Nanobody variants against a DUF3795 domain-containing protein

The surface that the binder covers is a largely nonpolar patch of helices and connecting loops. It offers aromatic rings, a proline and several aliphatic side chains, with polar and positively charged residues among them. The target is a DUF3795 domain-containing protein from Candidatus Cloacimonas sp., and the binder is a nanobody. Everything below is computed: both the structures and the outcomes come from a model's scoring of the interface, and nothing has been measured.

Target sequence: MKKLISACGIDCSKCEAYIATINDDNDLRQKVAVEWSKRYQHQMSHAEINCNACQSEGIKFSWCAKCPIRACATAKGYRTCAECSDLPCDTNKFLYEVAPEALANLKELM

Starting binder sequence: QVQLVESGGGLVQAGDSLRVSCAGSGFFDYLLYIGWFRQAPGKEREFVASINIFGGTTYADSVRGRFTISRDNAESMMYLQMNSLKPEDTAVYYCAATWYPIYDPSSEKYYQYWGQGTQVTVSS

Residues are counted sequentially along each chain, not by an antibody numbering scheme. In the starting design, the binder's CDR1 reaches the target's Y40, W63 and P68 through F27, Y30, L32 and Y33. In CDR2, F54 packs on the target's Y40, H42, M44 and F61, while the N52 side chain hydrogen-bonds to the backbone of the target's Y40. In CDR3, W99 and Y100 lie against a nonpolar stretch that includes the target's I69, L95 and V98. Each variant is built on the best design so far, which at first is this one.

1. This variant carries L32E in CDR1 and Y100W in CDR3. L32 packs on the target's Y40 and W63, and Y100 on its L95, V98 and A99. The predicted effect is strongly negative, and neither edit is kept. The model cannot place the changed binder reliably, so no new contacts can be read. A likely contributor is E32, which brings a negative charge to a spot where a nonpolar side chain meets two aromatic rings; the share of W100 is unknown.

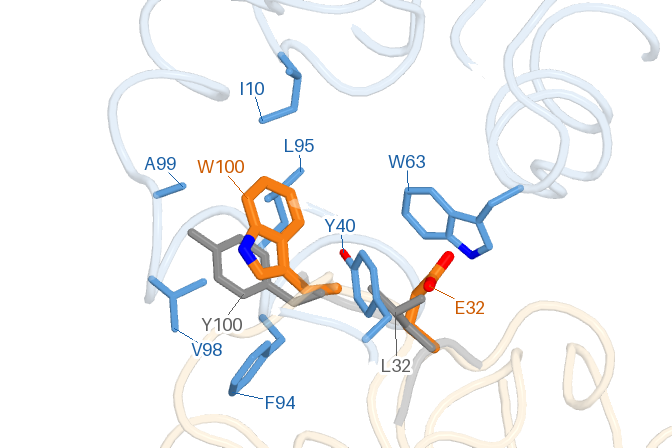
Y100W and L32E laid onto the earlier design's pose, with the old side chains gray, the new ones orange and target residues including Y40, W63, L95 and V98 blue. The close-ups each come from a single predicted structure, whose polar contacts are dashed; only those that persist from model to model count as bonds in the text.

2. Four edits come together: F54R in CDR2, and T98I, Y100L and Y111R in CDR3. F54 packs on the target's Y40, H42, M44 and F61, and its backbone hydrogen-bonds to H42. Y100 covers L95, V98 and A99, whereas T98 and Y111 only graze F94. Predicted affinity falls sharply, and the best design so far stands. Again the pose is too uncertain to show what the new residues touch. R54 probably hurts by replacing an aromatic ring with a charged chain on a mostly nonpolar surface, though the other edits may share the blame.

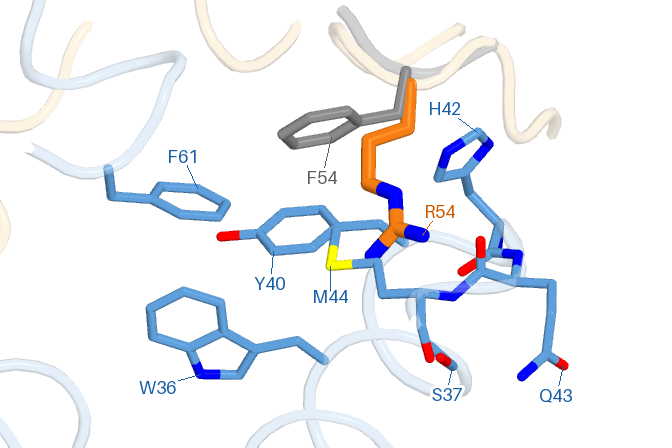
F54R laid onto the earlier design's pose, near the target's Y40, H42, M44 and F61.

3. Here the edits are Y33E in CDR1, N52K in CDR2, and Y110R and Y111E in CDR3. Y33 packs on the target's Y40. N52 packs there too, and its side chain hydrogen-bonds to that residue's backbone. Y110 lightly touches F94 and V98, and Y111 only F94. By the score this variant is far inferior, and it is set aside. The model gives no trustworthy arrangement for the new side chains. One plausible cost is K52, a longer, charged chain in place of a short amide that fits its hydrogen bond.

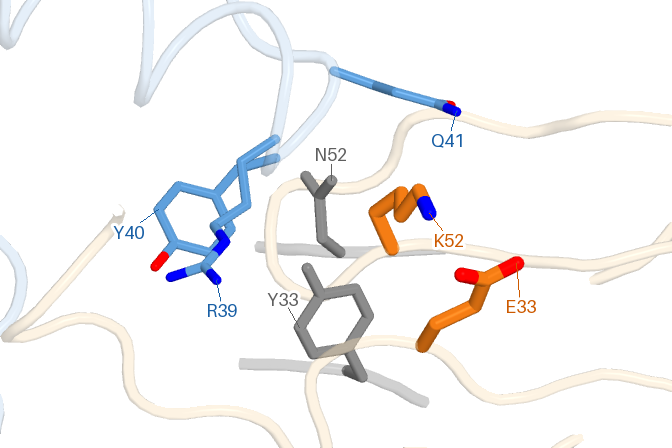
N52K and Y33E, with the target's R39, Y40 and Q41.

4. The next variant combines Y30N in CDR1, I53L and F54H in CDR2, and Y100H in CDR3. Y30 packs on the target's W63, K66, C67 and P68, with a backbone hydrogen bond to W63. I53 packs on W63, F54 holds the Y40, H42, M44 and F61 group, and Y100 covers L95, V98 and A99. A large predicted loss follows, and the edits are dropped. The new contacts cannot be resolved. Histidine is a smaller, more polar ring than phenylalanine or tyrosine, which may weaken nonpolar packing at 54 and 100, but no single edit is isolated.

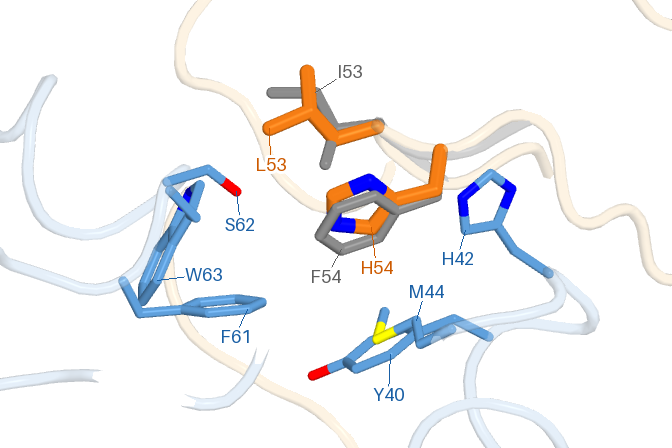
F54H and I53L laid onto the earlier design's pose, near the target's Y40, H42, M44, F61 and W63.

5. This variant pairs F27W in CDR1 with Y103W in CDR3. F27 packs on the target's P68 and T91, and Y103 on its R39. The score is essentially level with the best design so far, which is retained. W27 keeps both of its predecessor's contacts. W103 has no lasting contact with the target, and the unedited W99 loses its hydrogen bond to the backbone of T91. The likely reading is that a second large aromatic ring can do the job of phenylalanine at 27.

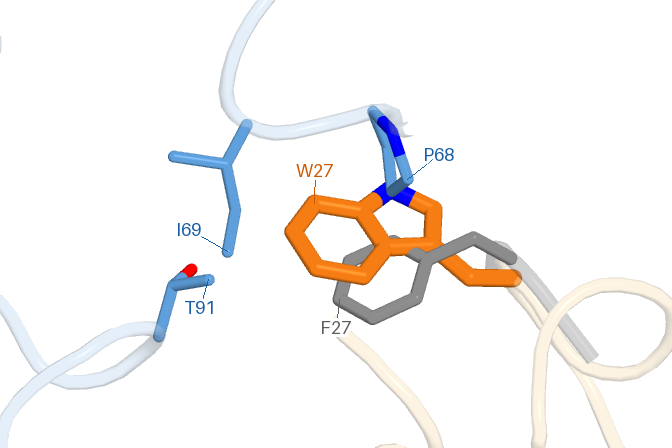
F27W, with the target's P68, I69 and T91.

6. L32I in CDR1 and Q112L in CDR3 are tried together. L32 packs on the target's Y40 and W63, and Q112 on its F94. The variant is predicted to weaken binding greatly, and neither edit is carried forward. No dependable pose emerges. Leucine and isoleucine are both nonpolar and equal in size, so simple chemistry does not explain a loss this large, and the pair cannot be separated.

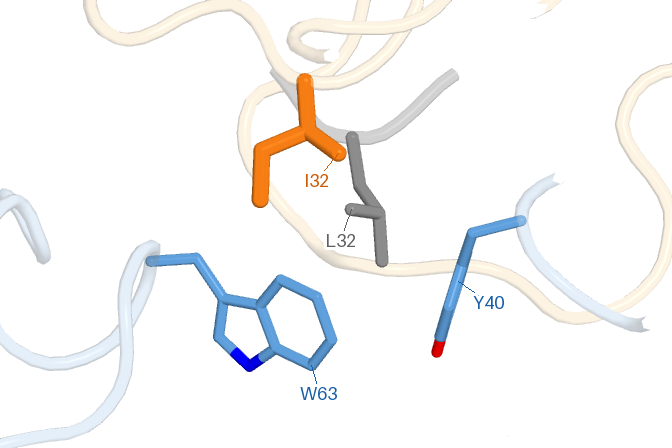
L32I, with the target's Y40 and W63.

7. Now N52G in CDR2 is joined by Y111V in CDR3. N52 packs on the target's Y40 and hydrogen-bonds through its side chain to the backbone there, while Y111 makes only slight contact with F94. Once more the predicted loss is large, and the best design so far is unchanged. The interface cannot be modelled with confidence. Glycine has no side chain with which to make the asparagine's hydrogen bond, a probable part of the cost.

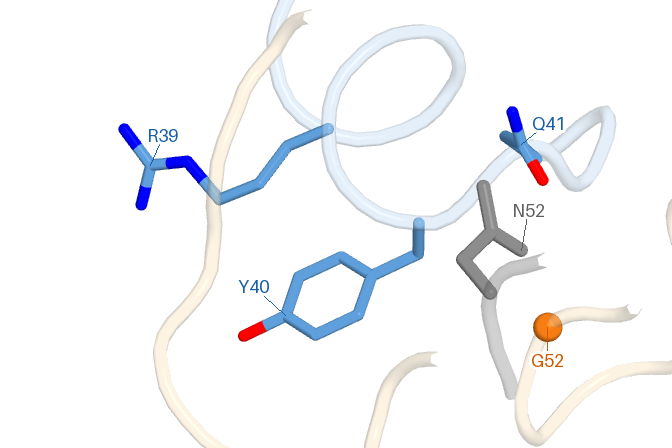
N52G, with the target's R39, Y40 and Q41.

8. Four edits arrive at once: T57I in CDR2, and I102P, Y103R and Q112A in CDR3. T57 makes a backbone hydrogen bond to the target's Q41, Y103 packs on R39, Q112 packs on F94, and I102 has no steady contact. The variant is superior by the score and becomes the best design so far, so all four edits are carried forward. I57 keeps the backbone hydrogen bond, and the smaller A112 still packs on F94. R103 no longer holds R39, and P102 remains without steady contact. These contacts do not explain the gain or show which edit earns it.

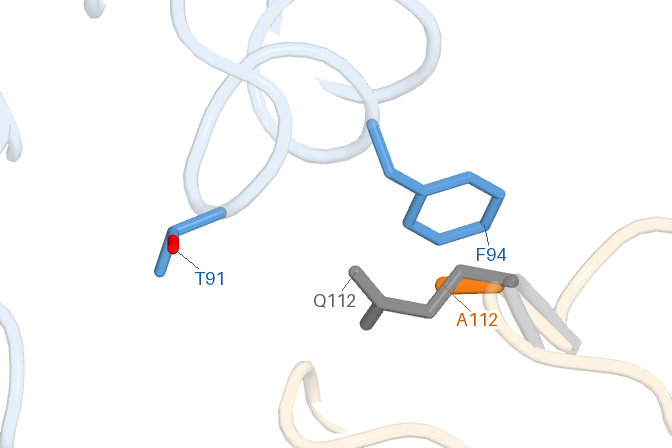
Q112A, with the target's T91 and F94.

9. Two CDR1 edits follow, Y30S and I34V. Y30 packs on the target's W63, K66, C67 and P68, with a backbone hydrogen bond to W63; I34 touches nothing steadily. Predicted affinity rises plainly, and both edits are carried forward. The S30 side chain now hydrogen-bonds to the backbone of K66 and packs on that residue. Nearby, F27 gives up T91 for A71, L31 gains P68 and F54 gains S62, while V34 stays out of contact. Small, polar serine probably helps by exchanging bulk for a hydrogen bond while neighbors take up nonpolar contacts.

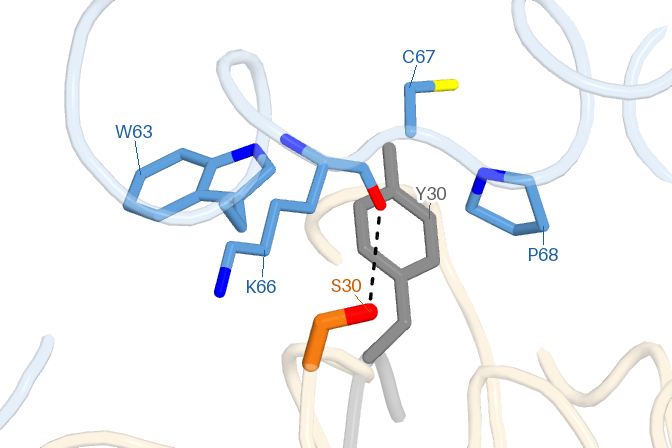
Y30S, with the target's W63, K66, C67 and P68.

10. This variant has F54V and I57P in CDR2, with A112I and Y113W in CDR3. F54 now packs on the target's Y40, H42, M44, F61, S62 and W63. The backbone of I57 hydrogen-bonds to Q41, A112 packs on F94, and Y113 packs on T91. The predicted effect is heavily negative, and none of the edits is kept. The new side chains have no reliable placement. V54 is nonpolar but much smaller than phenylalanine and has no ring, so it probably cannot cover the same group of residues; the other three edits remain possible causes.

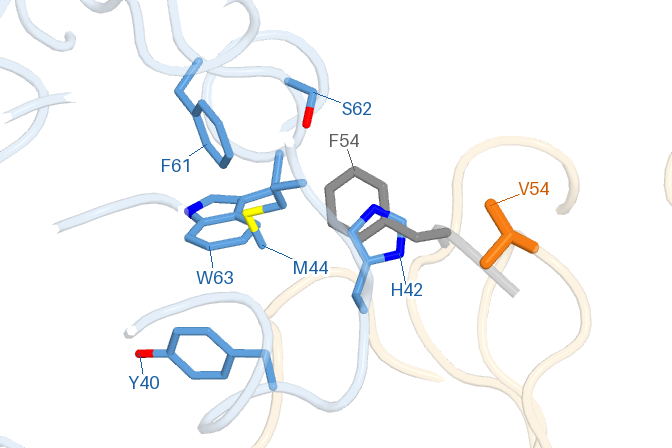
F54V, near the target's Y40, H42, M44, F61, S62 and W63.

11. S30W in CDR1 is combined with I57T in CDR2, which restores the starting residue at 57. S30 packs on the target's K66 and hydrogen-bonds to its backbone, and the backbone of I57 hydrogen-bonds to Q41. By the score the variant is inferior, a clear loss though not among the largest, and the best design so far stays. W30 spreads over W63, K66, C67 and P68 but lacks the serine's hydrogen bond. T57 keeps the bond to Q41, I53 gains contact with W63 and P101 loses it. The missing hydrogen bond may outweigh the wider packing, although I57T could also contribute.

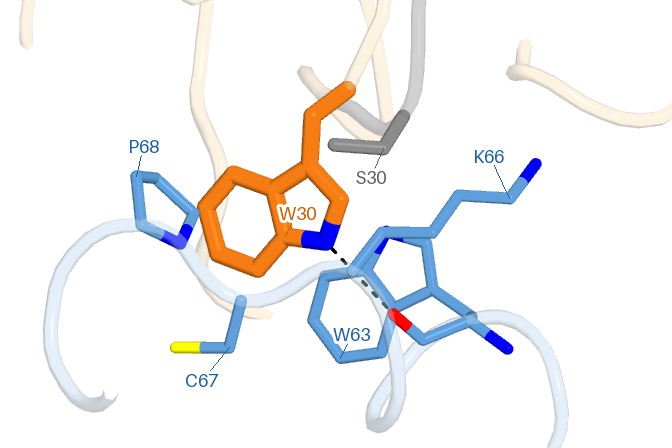
S30W, with the target's W63, K66, C67 and P68.

12. The edits are F27E, L32M and Y33F in CDR1 and Y113S in CDR3. F27 packs on the target's P68 and A71, L32 on Y40 and W63, Y33 on Y40, and Y113 on T91. Binding is predicted to weaken greatly, and the variant is rejected. E27 and S113 have no steady contact. M32 keeps W63 but loses Y40, whereas F33 still packs on Y40. Also gone are the hydrogen bonds from S30 to K66 and from I57 to Q41, and L31's contact with P68. Charged E27 is a poor match for the nonpolar contacts that phenylalanine makes, which may explain part of the loss.

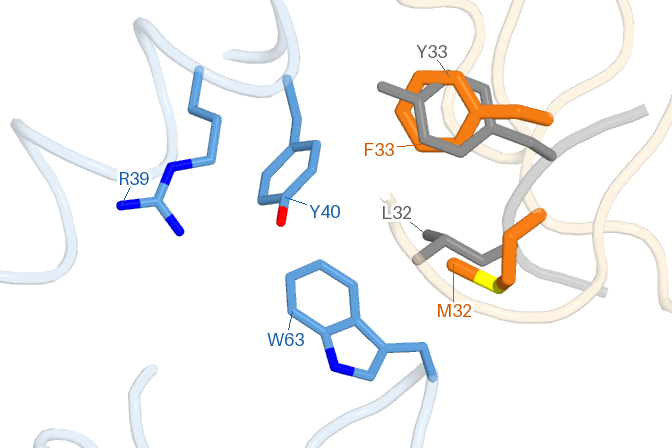
L32M and Y33F, with the target's R39, Y40 and W63.

13. L32P in CDR1 is tried with T58D in CDR2. L32 packs on the target's Y40 and W63, while T58 makes only marginal contact with Q41. This is a plain predicted gain, and both edits enter the best design so far. P32 keeps W63 and gives up Y40, which P101 now contacts. F27 adds C67, I53 adds W63, and F54 loses S62. D58 still meets Q41 only lightly. Nonpolar proline suits packing on the tryptophan ring, a likely help, but the contribution of D58 is not isolated.

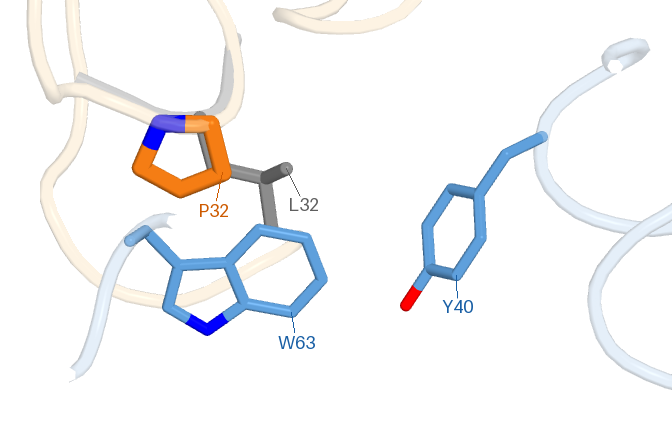
L32P, with the target's Y40 and W63.

14. This variant carries F27L and L31R in CDR1, and Y100L and P102D in CDR3. F27 packs on the target's K66, C67, P68 and A71, and L31 on P68. Y100 now packs on I10, F94 and L95, and P102 lightly meets R39. The outcome is a large predicted loss, so the edits are discarded. What the new residues touch cannot be determined. L100 lacks the tyrosine's aromatic ring, a plausible cost on this nonpolar surface, but the four edits are not separated.

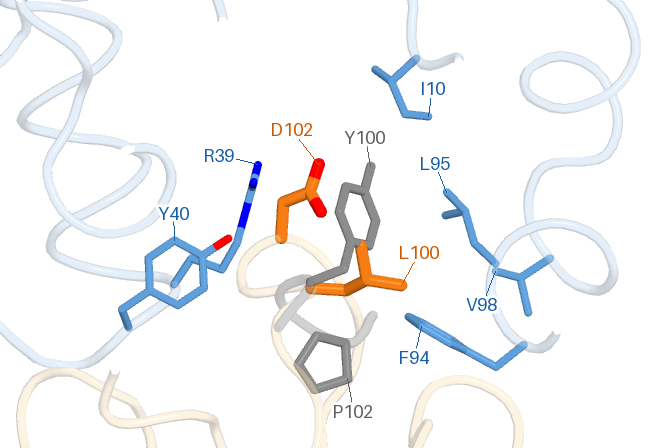
Y100L and P102D, with the target's I10, R39, F94 and L95.

15. F54S and D58N in CDR2 appear with P102F and Y113F in CDR3. F54 packs on the target's Y40, H42, M44, F61 and W63. D58 and P102 lie at the margins, near Q41 and R39 respectively, and Y113 packs on T91. Predicted affinity drops steeply, and nothing is carried forward. The model offers no firm pose. Small, polar S54 cannot supply the phenylalanine's broad nonpolar contact, a likely contributor alongside three unseparated edits.

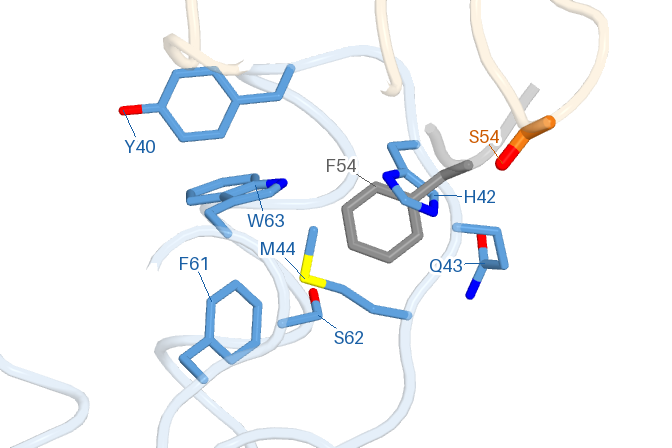
F54S, near the target's Y40, H42, M44, F61 and W63.

16. D58N in CDR2 is paired with P101Y in CDR3. D58 has only slight contact with the target's Q41, and P101 packs on Y40 and W63. The variant is far inferior by the score, and the best design so far remains. Yet contacts are gained: N58 hydrogen-bonds to Q41, and Y101 keeps both packing partners and adds a backbone hydrogen bond to Y40. Against that, F27 loses K66, C67 and A71, and the binder's R103 now packs on the target's R39. Placing these two positive charges together may be costly, but the contacts do not fully account for so large a loss.

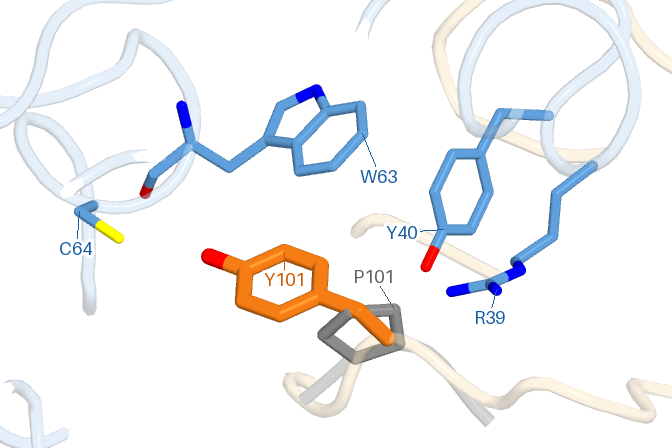
P101Y, with the target's R39, Y40, W63 and C64.

17. The edits here are P32Y in CDR1, I53S in CDR2, and W99F and Y100K in CDR3. P32 and I53 both pack on the target's W63. W99 packs on C8, P68, I69, N92, F94 and L95, and its side chain hydrogen-bonds to the backbone of T91. Y100 covers I10, F94 and L95. The predicted loss is large, and all four edits are abandoned. The new interface is unresolved. Phenylalanine cannot make the hydrogen bond that tryptophan makes at 99, which probably matters, as may the charge of K100.

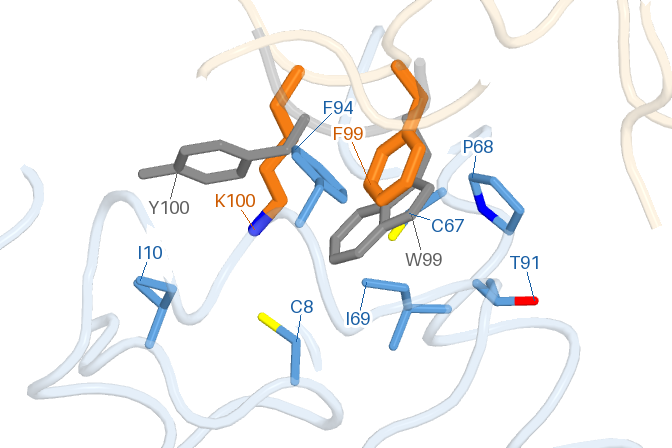
W99F and Y100K, with the target's C8, P68, I69, T91 and F94.

18. P32S in CDR1 and I53L in CDR2 are joined by K109R and Y110G in CDR3. P32 and I53 pack on the target's W63, while K109 and Y110 pack on V98. The predicted effect is negative, plainly but not extremely so, and the edits are not kept. S32 and L53 still pack on W63. R109 only skims F94 and E97, and G110 only F94. F27 also loses K66 and C67, and S30 its hydrogen bond to K66. Lost packing on V98 is a plausible part of the cost, since glycine has no side chain to provide it.

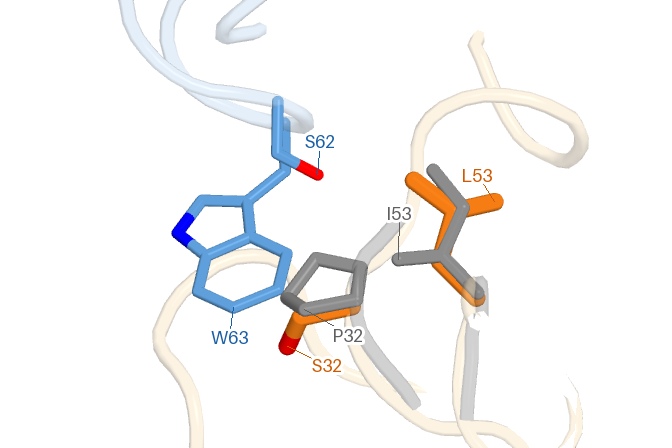
I53L and P32S, with the target's S62 and W63.

19. Two CDR1 edits, F27R and S30N, are made together. F27 packs on the target's K66, C67, P68 and A71, and S30 packs on K66 while hydrogen-bonding to its backbone. The score barely moves, and the best design so far is retained. The R27 side chain hydrogen-bonds to the backbone of K66 and packs on K66, P68 and A71. N30 hydrogen-bonds to the backbones of W63 and K66 and packs on both. The added hydrogen bonds may be offset by bringing a positive charge close to the target's K66.

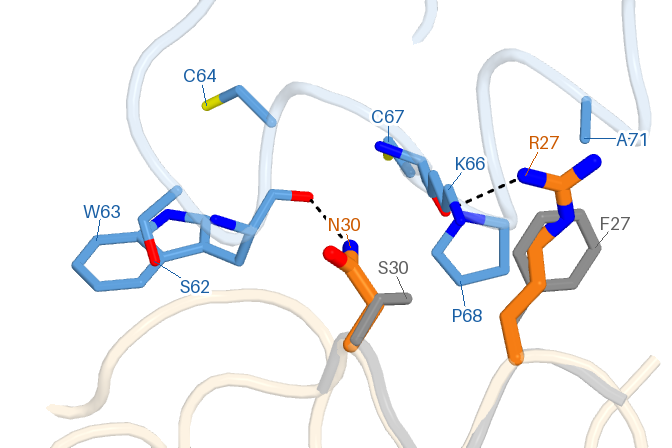
F27R and S30N, with the target's W63, K66, C67, P68 and A71.

The best design overall is the one reached with L32P and T58D. It also carries Y30S, I34V, T57I, I102P, Y103R and Q112A. Its predicted gain over the starting design is large, and its interface is modelled with confidence.

Best binder sequence: QVQLVESGGGLVQAGDSLRVSCAGSGFFDSLPYVGWFRQAPGKEREFVASINIFGGIDYADSVRGRFTISRDNAESMMYLQMNSLKPEDTAVYYCAATWYPPRDPSSEKYYAYWGQGTQVTVSS

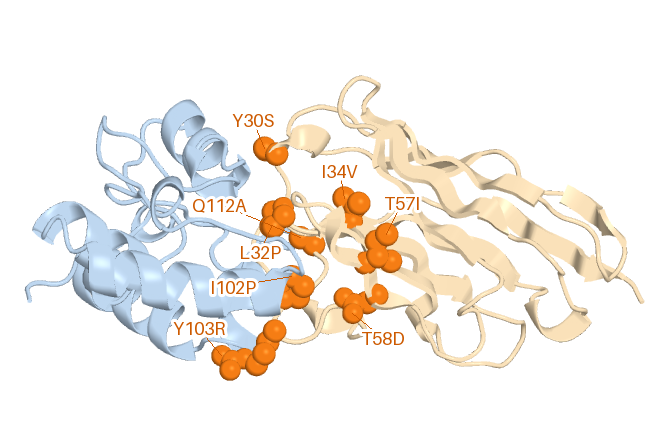
The whole final complex, with the target pale blue, the binder pale orange and the side chains that differ from the start shown as orange spheres.

What this target wants from a binder, as the predictions have it, is broad nonpolar and aromatic coverage supported by a few well-placed hydrogen bonds. F54 is central in CDR2: it covers the target's Y40, H42, M44, F61 and W63, and every variant replacing it, with R, H, V or S, loses heavily. Those edits always come with others, so the case is strong but not isolated. In CDR3, W99 and Y100 cover the nonpolar region around I69, F94 and L95. The predictions favor keeping both, with the same caution about combined edits.

Near the target's W63 and K66, the predictions favor a small polar residue at 30 that can hydrogen-bond to the K66 backbone. Serine appears in a gain, and asparagine beside R27 leaves the score level. Position 32 favors proline on W63; its other tested replacements all appear in losing variants. Position 27 tolerates tryptophan or arginine, but glutamate loses its contacts. N52 is best kept for its side-chain hydrogen bond to Y40, and position 57 for its backbone bond to Q41, where isoleucine is favored.

At 112, small alanine appears in a gain, while the bulkier leucine and isoleucine appear in losses, which hints at limited room beside F94. The predictions advise against putting charge at 32, 54 or 100, shrinking the side chain at 54, or bringing a binder arginine up against the target's R39. More contacts alone are not a reliable guide: the variants with W30 and Y101 both add some, and both score worse.